# A nanobody against an HTH cro/C1-type domain from Eubacteriales

The methionine at the very start of the target chain was the most distinctive residue of this site, a flexible, greasy side chain beside a surface of helices and charged loops. The target was an HTH cro/C1-type domain-containing protein from Eubacteriales (possibly just one domain of it), and the binder was a 123-residue nanobody.

Target sequence: MTINQAFSIRVRAILKEKKMTQYRLEQATGLYHSTMTSILGAKTKASNFKSMALIIRALGYTVTDFFNDPVFDLDNLEIE

Starting nanobody: QVQLQESGGGLVQAGGSLRLSCAASGQTDNLIYMGWFRQAPGKEREFVALILWDSGLTYYADSVQGRFTISRDNAETTVYLQMNSLKPEDTAVYYCAANQLTSSSGYGSTEYWGQGTQVTVSS

The two are predicted to dock like this:
Amino acid sequence: MTINQAFSIRVRAILKEKKMTQYRLEQATGLYHSTMTSILGAKTKASNFKSMALIIRALGYTVTDFFNDPVFDLDNLEIE
Amino acid sequence: QVQLQESGGGLVQAGGSLRLSCAASGQTDNLIYMGWFRQAPGKEREFVALILWDSGLTYYADSVQGRFTISRDNAETTVYLQMNSLKPEDTAVYYCAANQLTSSSGYGSTEYWGQGTQVTVSS
Repeated sequence: MTINQAFSIRVRAILKEKKMTQYRLEQATGLYHSTMTSILGAKTKASNFKSMALIIRALGYTVTDFFNDPVFDLDNLEIE
Repeated sequence: QVQLQESGGGLVQAGGSLRLSCAASGQTDNLIYMGWFRQAPGKEREFVALILWDSGLTYYADSVQGRFTISRDNAETTVYLQMNSLKPEDTAVYYCAANQLTSSSGYGSTEYWGQGTQVTVSS
């Protein structure tokens, strides 16, 4: 899987655990619905780190805690 | 908390097909995905395919796209990998993986691995 897919998987997992909607995440980040839908569908080919940082903060995570998950194990990612 | 049992590996000639199965048992609620990885002798483990448990969305490695199909049975918490048009390069130990939300604390997930099943594709 790609890094963008891993990011989407992690965000979806946190939303599920917190019982938080995509709409609430959009309100908390100020990101447009189209932008959030593209990110959660893993449609972006290049990472926009600013958008990622807004999402991570809105979920109540530090960058360290957000990425401390097996889904980001580089051995399992396609990074070429 | 989750146990994974693979089956369906074996020896097959190039161009042939195999179907792998992986049954999950134990506490199988809150799965994020199940999927398949493989490791050939002397190589690093590589991603093959996964299926997101809630949505049913599937992802494939480029090397298997169009030849392999991942599917699931929610009732039995089982995933399948249909492998068609097999090549000698597909020879590897295939590992089932499951990713599950860690309960209570709200942090992270736990990844579980099966014991692996050998697939050998002869030319």

All structures and verdicts here came from predictions of the interface, and no affinity was measured. Numbering runs sequentially along each chain, without an antibody scheme. Each round made swaps in the parent, meaning the best nanobody so far, and was judged against it.

## The CDR loops across the target face

Round 1 was N30->Q + E111->R. Our calculations indicated that the pair disfavored complex formation. In the parent, N30 in CDR1 had only grazed target K16, while E111 in CDR3 lay against target P70. The variant could not be placed reliably, so neither the longer amide nor the charge reversal could be singled out.

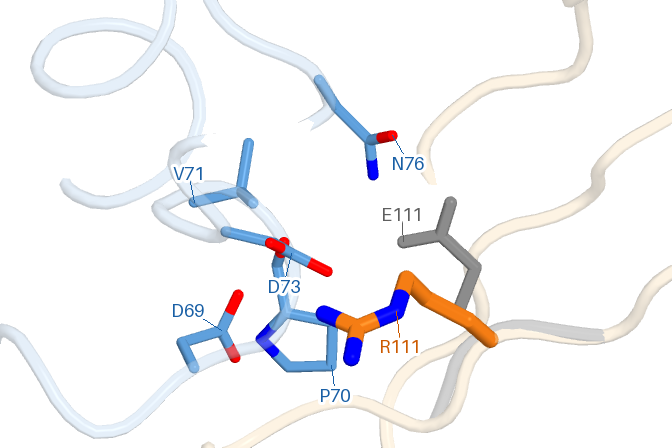
E111->R laid onto the parent's pose near target D69, P70 and V71, with the old side chain gray, the new one orange and target residues blue. The close-ups each come from a single predicted structure, whose polar contacts are dashed; the text goes by what most predictions agree on, which may be fewer bonds.

Round 2 applied Y59->Q in CDR2, and binding was predicted to weaken. The tyrosine had rested on target Q5 and I9, and with glutamine no dependable pose emerged. A broad ring probably covered that stretch of helix better than a thin, polar side chain could.

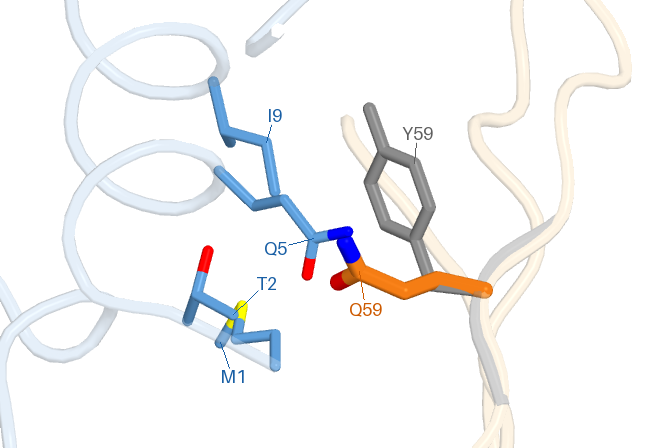
Y59->Q laid onto the parent's pose, beside target M1, Q5 and I9.

Think of round 3, Y107->L in CDR3, as a neutral swap for predicted binding. Leucine kept the tyrosine's contact with target Y61 and added a backbone hydrogen bond to target R10. The ring seemed replaceable in this setting, but without a gain the parent stayed.

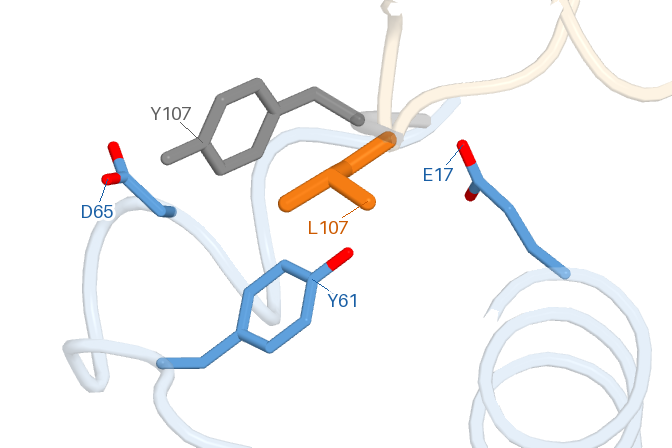
Y107->L with target E17, Y61 and D65.

Round 4 tried I32->L in CDR1, which the calculations said hindered complex formation. Isoleucine had sat against target A13, whereas the leucine variant found no convincing pose. The two differ only in branching, so local shape or loop conformation may have mattered.

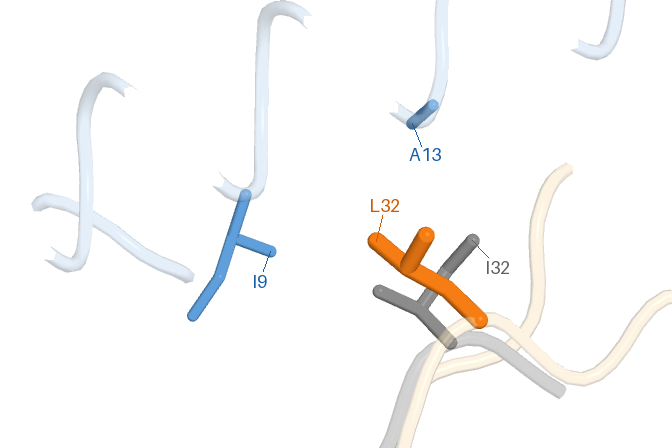
I32->L next to target I9 and A13.

## CDR3 and the target loop from N68 to V71

With G108->R + E111->L in round 5, binding was expected to strengthen. G108 had only brushed target R10 and D69, while arginine reached target N68. L111 kept the contact with target P70, plausibly offering a better nonpolar partner and removing a negative charge near an acidic loop.

Elsewhere, binder Y33 picked up target M1 and binder Y107 picked up target K18, while binder L101 let go of target A13 and K16. The credit could not be divided, and both swaps entered the parent.

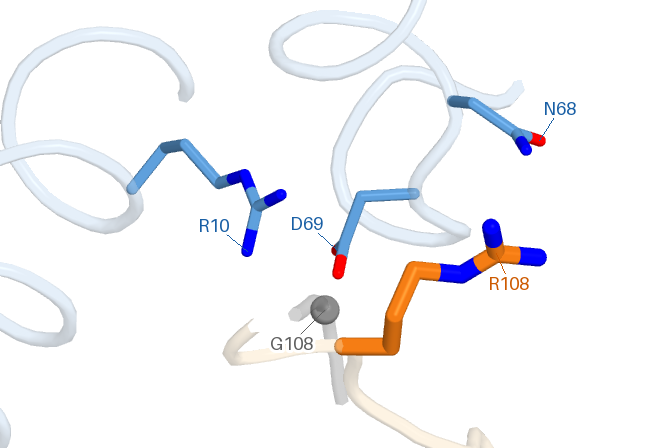
G108->R with target R10, N68 and D69.

Round 6, Y107->I + L111->F, amounted to a large downgrade in predicted binding. Y107 had been lying across target E17, K18 and Y61, with its backbone bonded to target R10, and L111 had covered target P70. No reliable pose remained. Branching close to the backbone at 107 or extra bulk at 111 could each have been responsible.

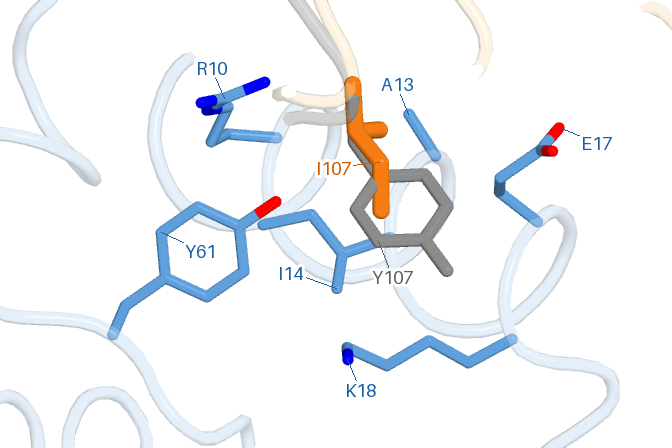
Y107->I among target R10, I14, E17, K18 and Y61.

For round 7, the calculations indicated that N99->L in CDR3 favored the complex. Asparagine had hardly reached target P70, but leucine settled against target V71. This lone swap suggested that the proline and valine formed a patch suited to aliphatic side chains. L99 was carried forward.

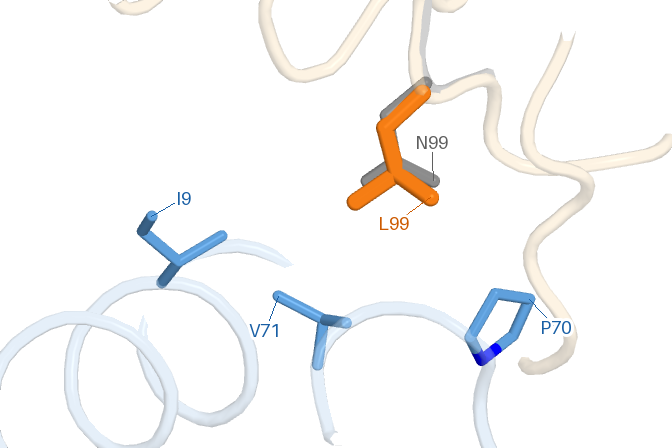
N99->L near target I9, P70 and V71.

## The target's chain ends and central contacts

When round 8 applied Y33->F in CDR1, modelled binding weakened. The ring's contact moved from target M1 to I9. Binder F37 and L111 gained target L74, but F37 lost target N76, binder R45 lost its hydrogen bond to N76, and binder F47 lost target E78. Removing the hydroxyl apparently changed how the framework met the target's tail.

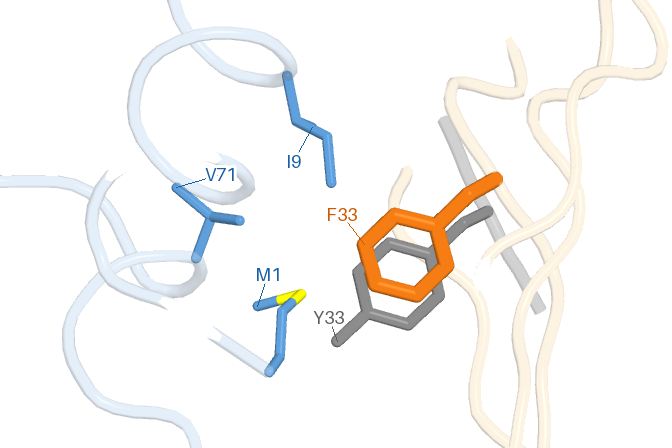
Y33->F with target M1, I9 and V71.

Think of round 9, S103->Y + R108->G in CDR3, as making no real difference to predicted binding. Neither residue at 103 held a steady contact. R108 was only skimming target R10, N68 and D69 in this parent, and glycine still skimmed R10 and D69. Binder Y107 lost its hold on target R10, E17 and K18, at a surprisingly small net cost. R108 therefore looked dispensable here, though the parent kept it.

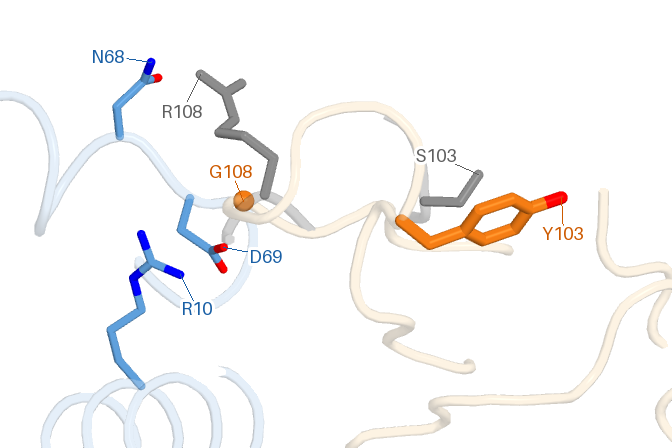
R108->G + S103->Y, shown with target R10, N68 and D69.

Round 10 brought S103->R + G106->R, also in CDR3, and the calculations indicated a more favorable complex. Position 103 still had no stable partner. G106 had merely grazed target E17, whereas R106 made backbone hydrogen bonds to target R10 and Y61, bonded to the backbone of target G60, and leaned on Y61.

Binder I32 gave up target A13, and binder Y107 gave up target Y61. The new contacts pointed toward 106, but the round did not isolate it. Both arginines joined the parent.

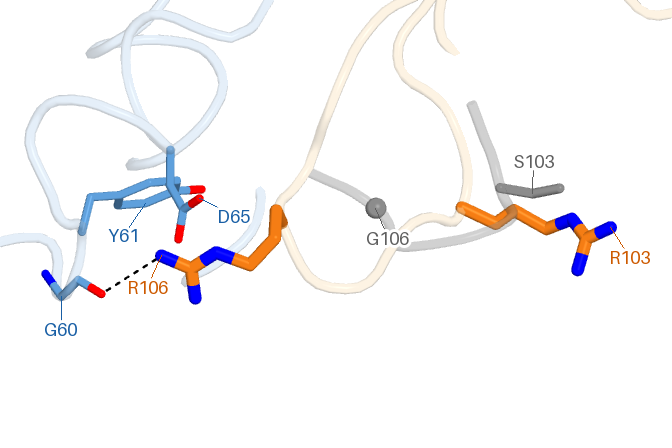
G106->R + S103->R, with the old binder laid onto the new pose and target G60, Y61 and D65 drawn.

With Y33->W + Y59->F in round 11, binding was predicted to weaken sharply. The binder adopted a different pose. W33 still met target M1, but F59 lay on target I9 and R12, where tyrosine had covered Q5 and I9. Keeping both positions aromatic was not enough, perhaps because ring size or the hydroxyls helped set the orientation.

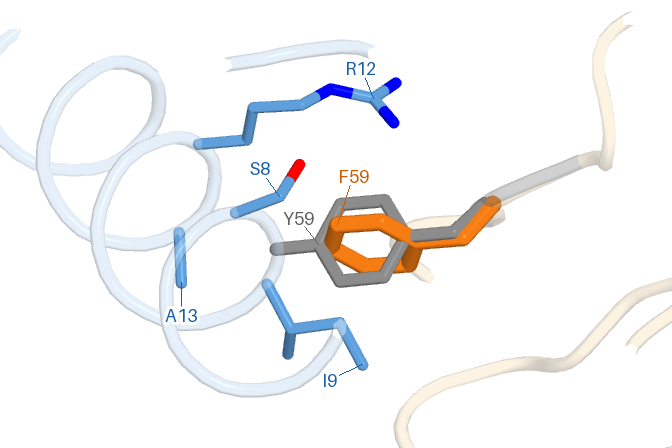
Y59->F, with the old binder laid onto the new pose beside target S8, I9, R12 and A13.

Round 12, L99->A + L111->V, was a major downgrade in computed binding. The leucines had covered target V71 and P70 respectively, and shortening both left no trustworthy pose. The patch probably needed reach as well as hydrophobicity, although the separate costs were unknown.

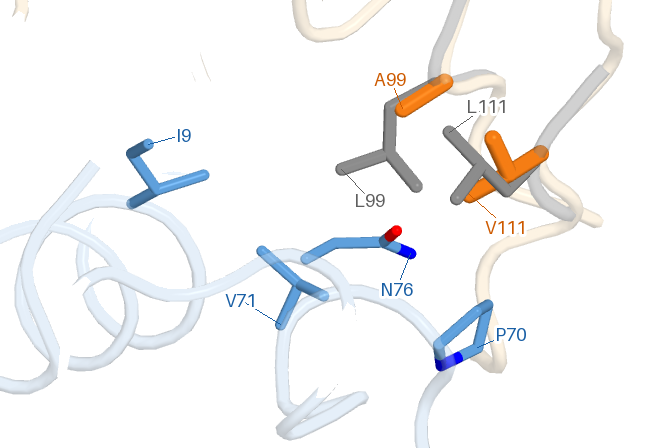
L111->V + L99->A laid onto the parent's pose, near target I9, P70, V71 and N76.

Our calculations found round 13, L50->I in CDR2, neutral toward complex formation. Both side chains touched target M1, whose flexibility may have accommodated either shape. The parent retained leucine.

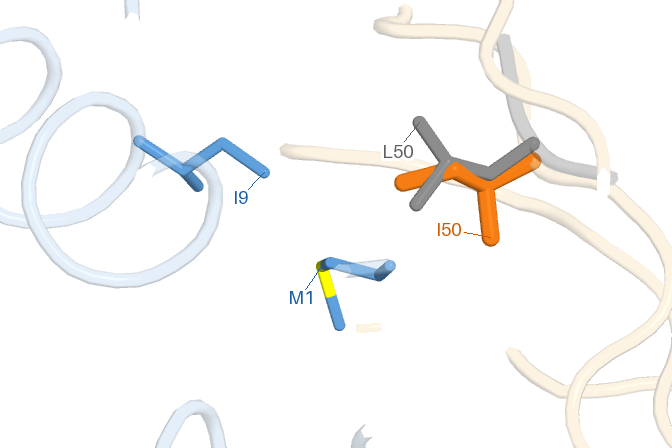
L50->I beside target M1 and I9.

## Polar contacts along CDR3 and CDR2

When round 14 applied R106->D, predicted binding stayed about the same. Aspartate lost the bond to target G60 and the packing against target Y61, but preserved the backbone hydrogen bonds to target R10 and Y61. Tolerance of a full charge reversal suggested that backbone placement mattered more than charge here. R106 stayed.

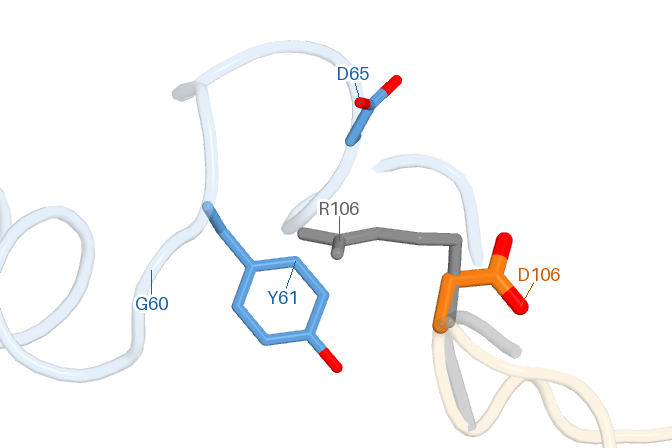
R106->D with target G60, Y61 and D65.

Think of round 15, S109->R in CDR3, as a severe downgrade to predicted binding. Serine had hydrogen-bonded to target D69 through both backbone and side chain, and the arginine variant had no credible pose. Arginine might seem a natural partner for aspartate, but this spot probably required a small donor at close range.

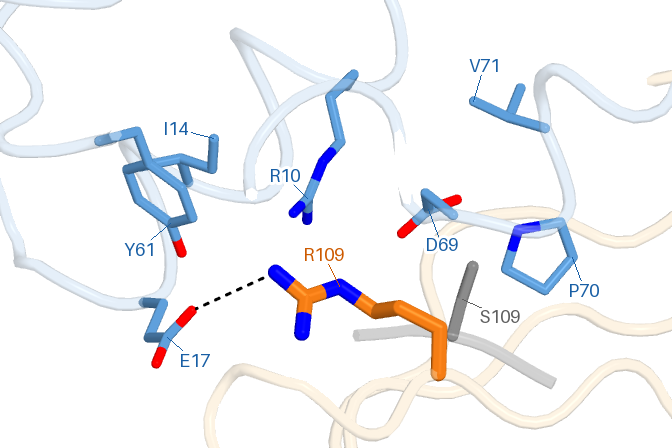
S109->R among target R10, Y61, D69, P70 and V71.

In round 16, the calculations indicated that D54->M in CDR2 disfavored the complex. Aspartate had formed a salt bridge with target K16, which methionine only brushed. Losing the charge pair was the simplest explanation.

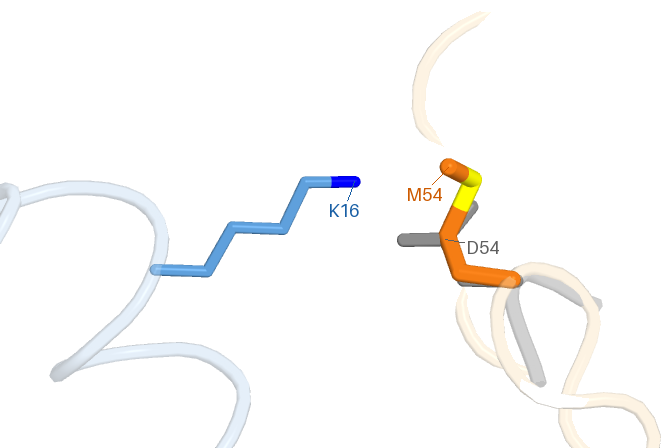
D54->M facing target K16.

With D54->A + Y59->W in round 17, binding was expected to fall steeply. The variant could not be positioned with confidence. Alanine could not replace the salt bridge to target K16, and tryptophan may have fitted poorly where tyrosine covered target Q5 and I9. Round 16 made the first cost plausible, but tryptophan was never tested alone.

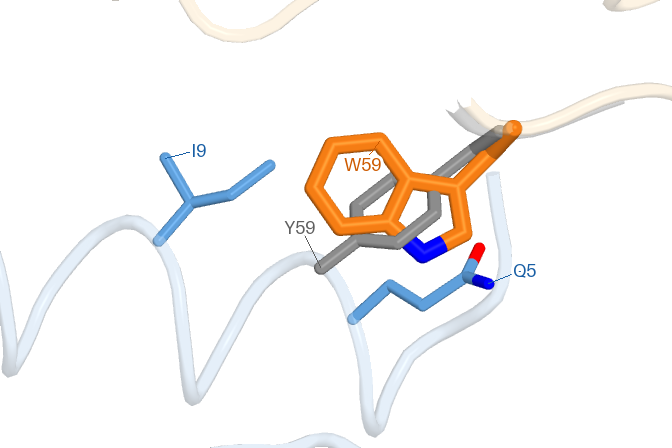
Y59->W laid onto the parent's pose, with target Q5 and I9.

## CDR3 beside target R10 and Y61

Round 18, R108->F, counted as a downgrade to modelled binding. In this parent, arginine rested on target N68 and hydrogen-bonded to its backbone. Phenylalanine went to target P70 instead. Binder D54 gained packing against target K16, but binder R106 lost its backbone bond to target R10, and binder Y107 lost target I14. Since glycine had been tolerated in an earlier parent, the ring may have done its harm by disturbing its neighbors.

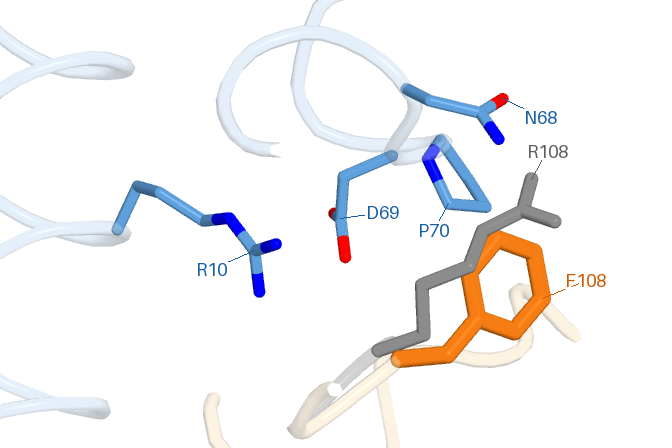
R108->F with target R10, N68, D69 and P70.

For round 19, our calculations indicated that R106->Y + Y107->L disfavored complex formation. Y106 made only glancing contact with target Y61, without arginine's hydrogen bonds to target R10, G60 and Y61. L107 kept target R10, E17 and K18 while trading I14 for Y61, and binder I32 regained target A13. The lost bonds made 106 the likelier cause, especially as L107 had been neutral in round 3, though that was in a different parent.

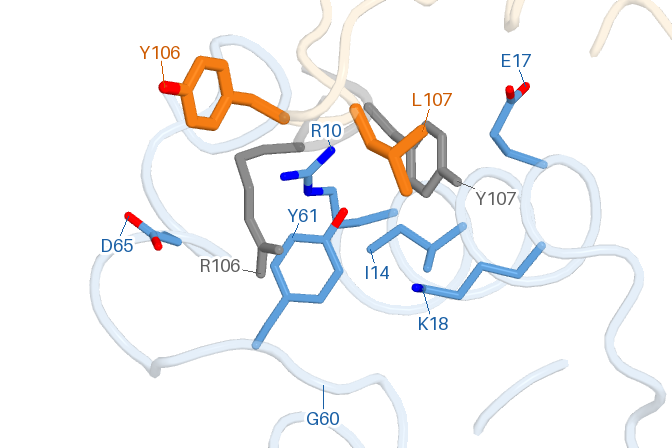
Y107->L + R106->Y, with target R10, I14, E17, K18, G60 and Y61.

## The interface as a whole

The best design was the parent established in round 10, carrying N99->L + S103->R + G106->R + G108->R + E111->L. It was predicted to bind far better than the starting nanobody, with moderate confidence in the modelled interface.

Final nanobody: QVQLQESGGGLVQAGGSLRLSCAASGQTDNLIYMGWFRQAPGKEREFVALILWDSGLTYYADSVQGRFTISRDNAETTVYLQMNSLKPEDTAVYYCAALQLTRSSRYRSTLYWGQGTQVTVSS

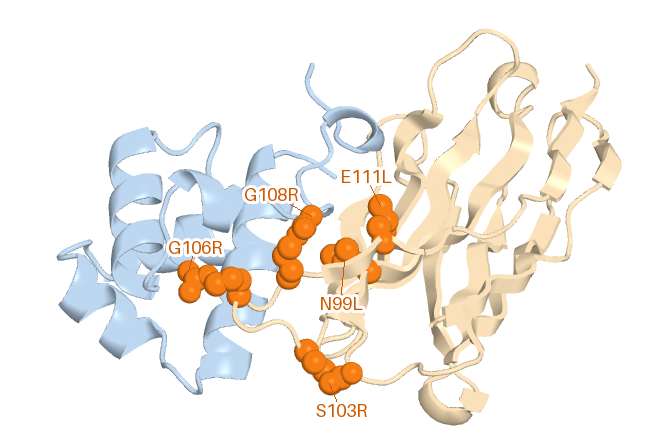
The whole final complex, with the target pale blue, the binder pale orange and side chains that differ from the start as orange spheres.

The predictions favored a CDR3 with leucine-sized aliphatic side chains at 99 and 111 over target V71 and P70, and a small serine at 109 bonded to target D69. They also favored backbone hydrogen bonds from binder 106 and 107 to target R10, with 106 also engaging target Y61. Arginine or aspartate served at 106, and arginine was preferred to phenylalanine at 108.

Outside CDR3, they favored an acid at binder 54 for target K16, tyrosine at 59 over target Q5 and I9, and tyrosine at 33 with leucine or isoleucine at 50 around target M1. Framework F37, R45 and W113 met target N76, though none was varied.

The changes they argued against were bulk at binder 109, removing the charge at 54, shortening both CDR3 leucines together, and replacing either Y33 or Y59. Even conservative swaps such as I32->L and Y33->F carried a predicted cost against this target.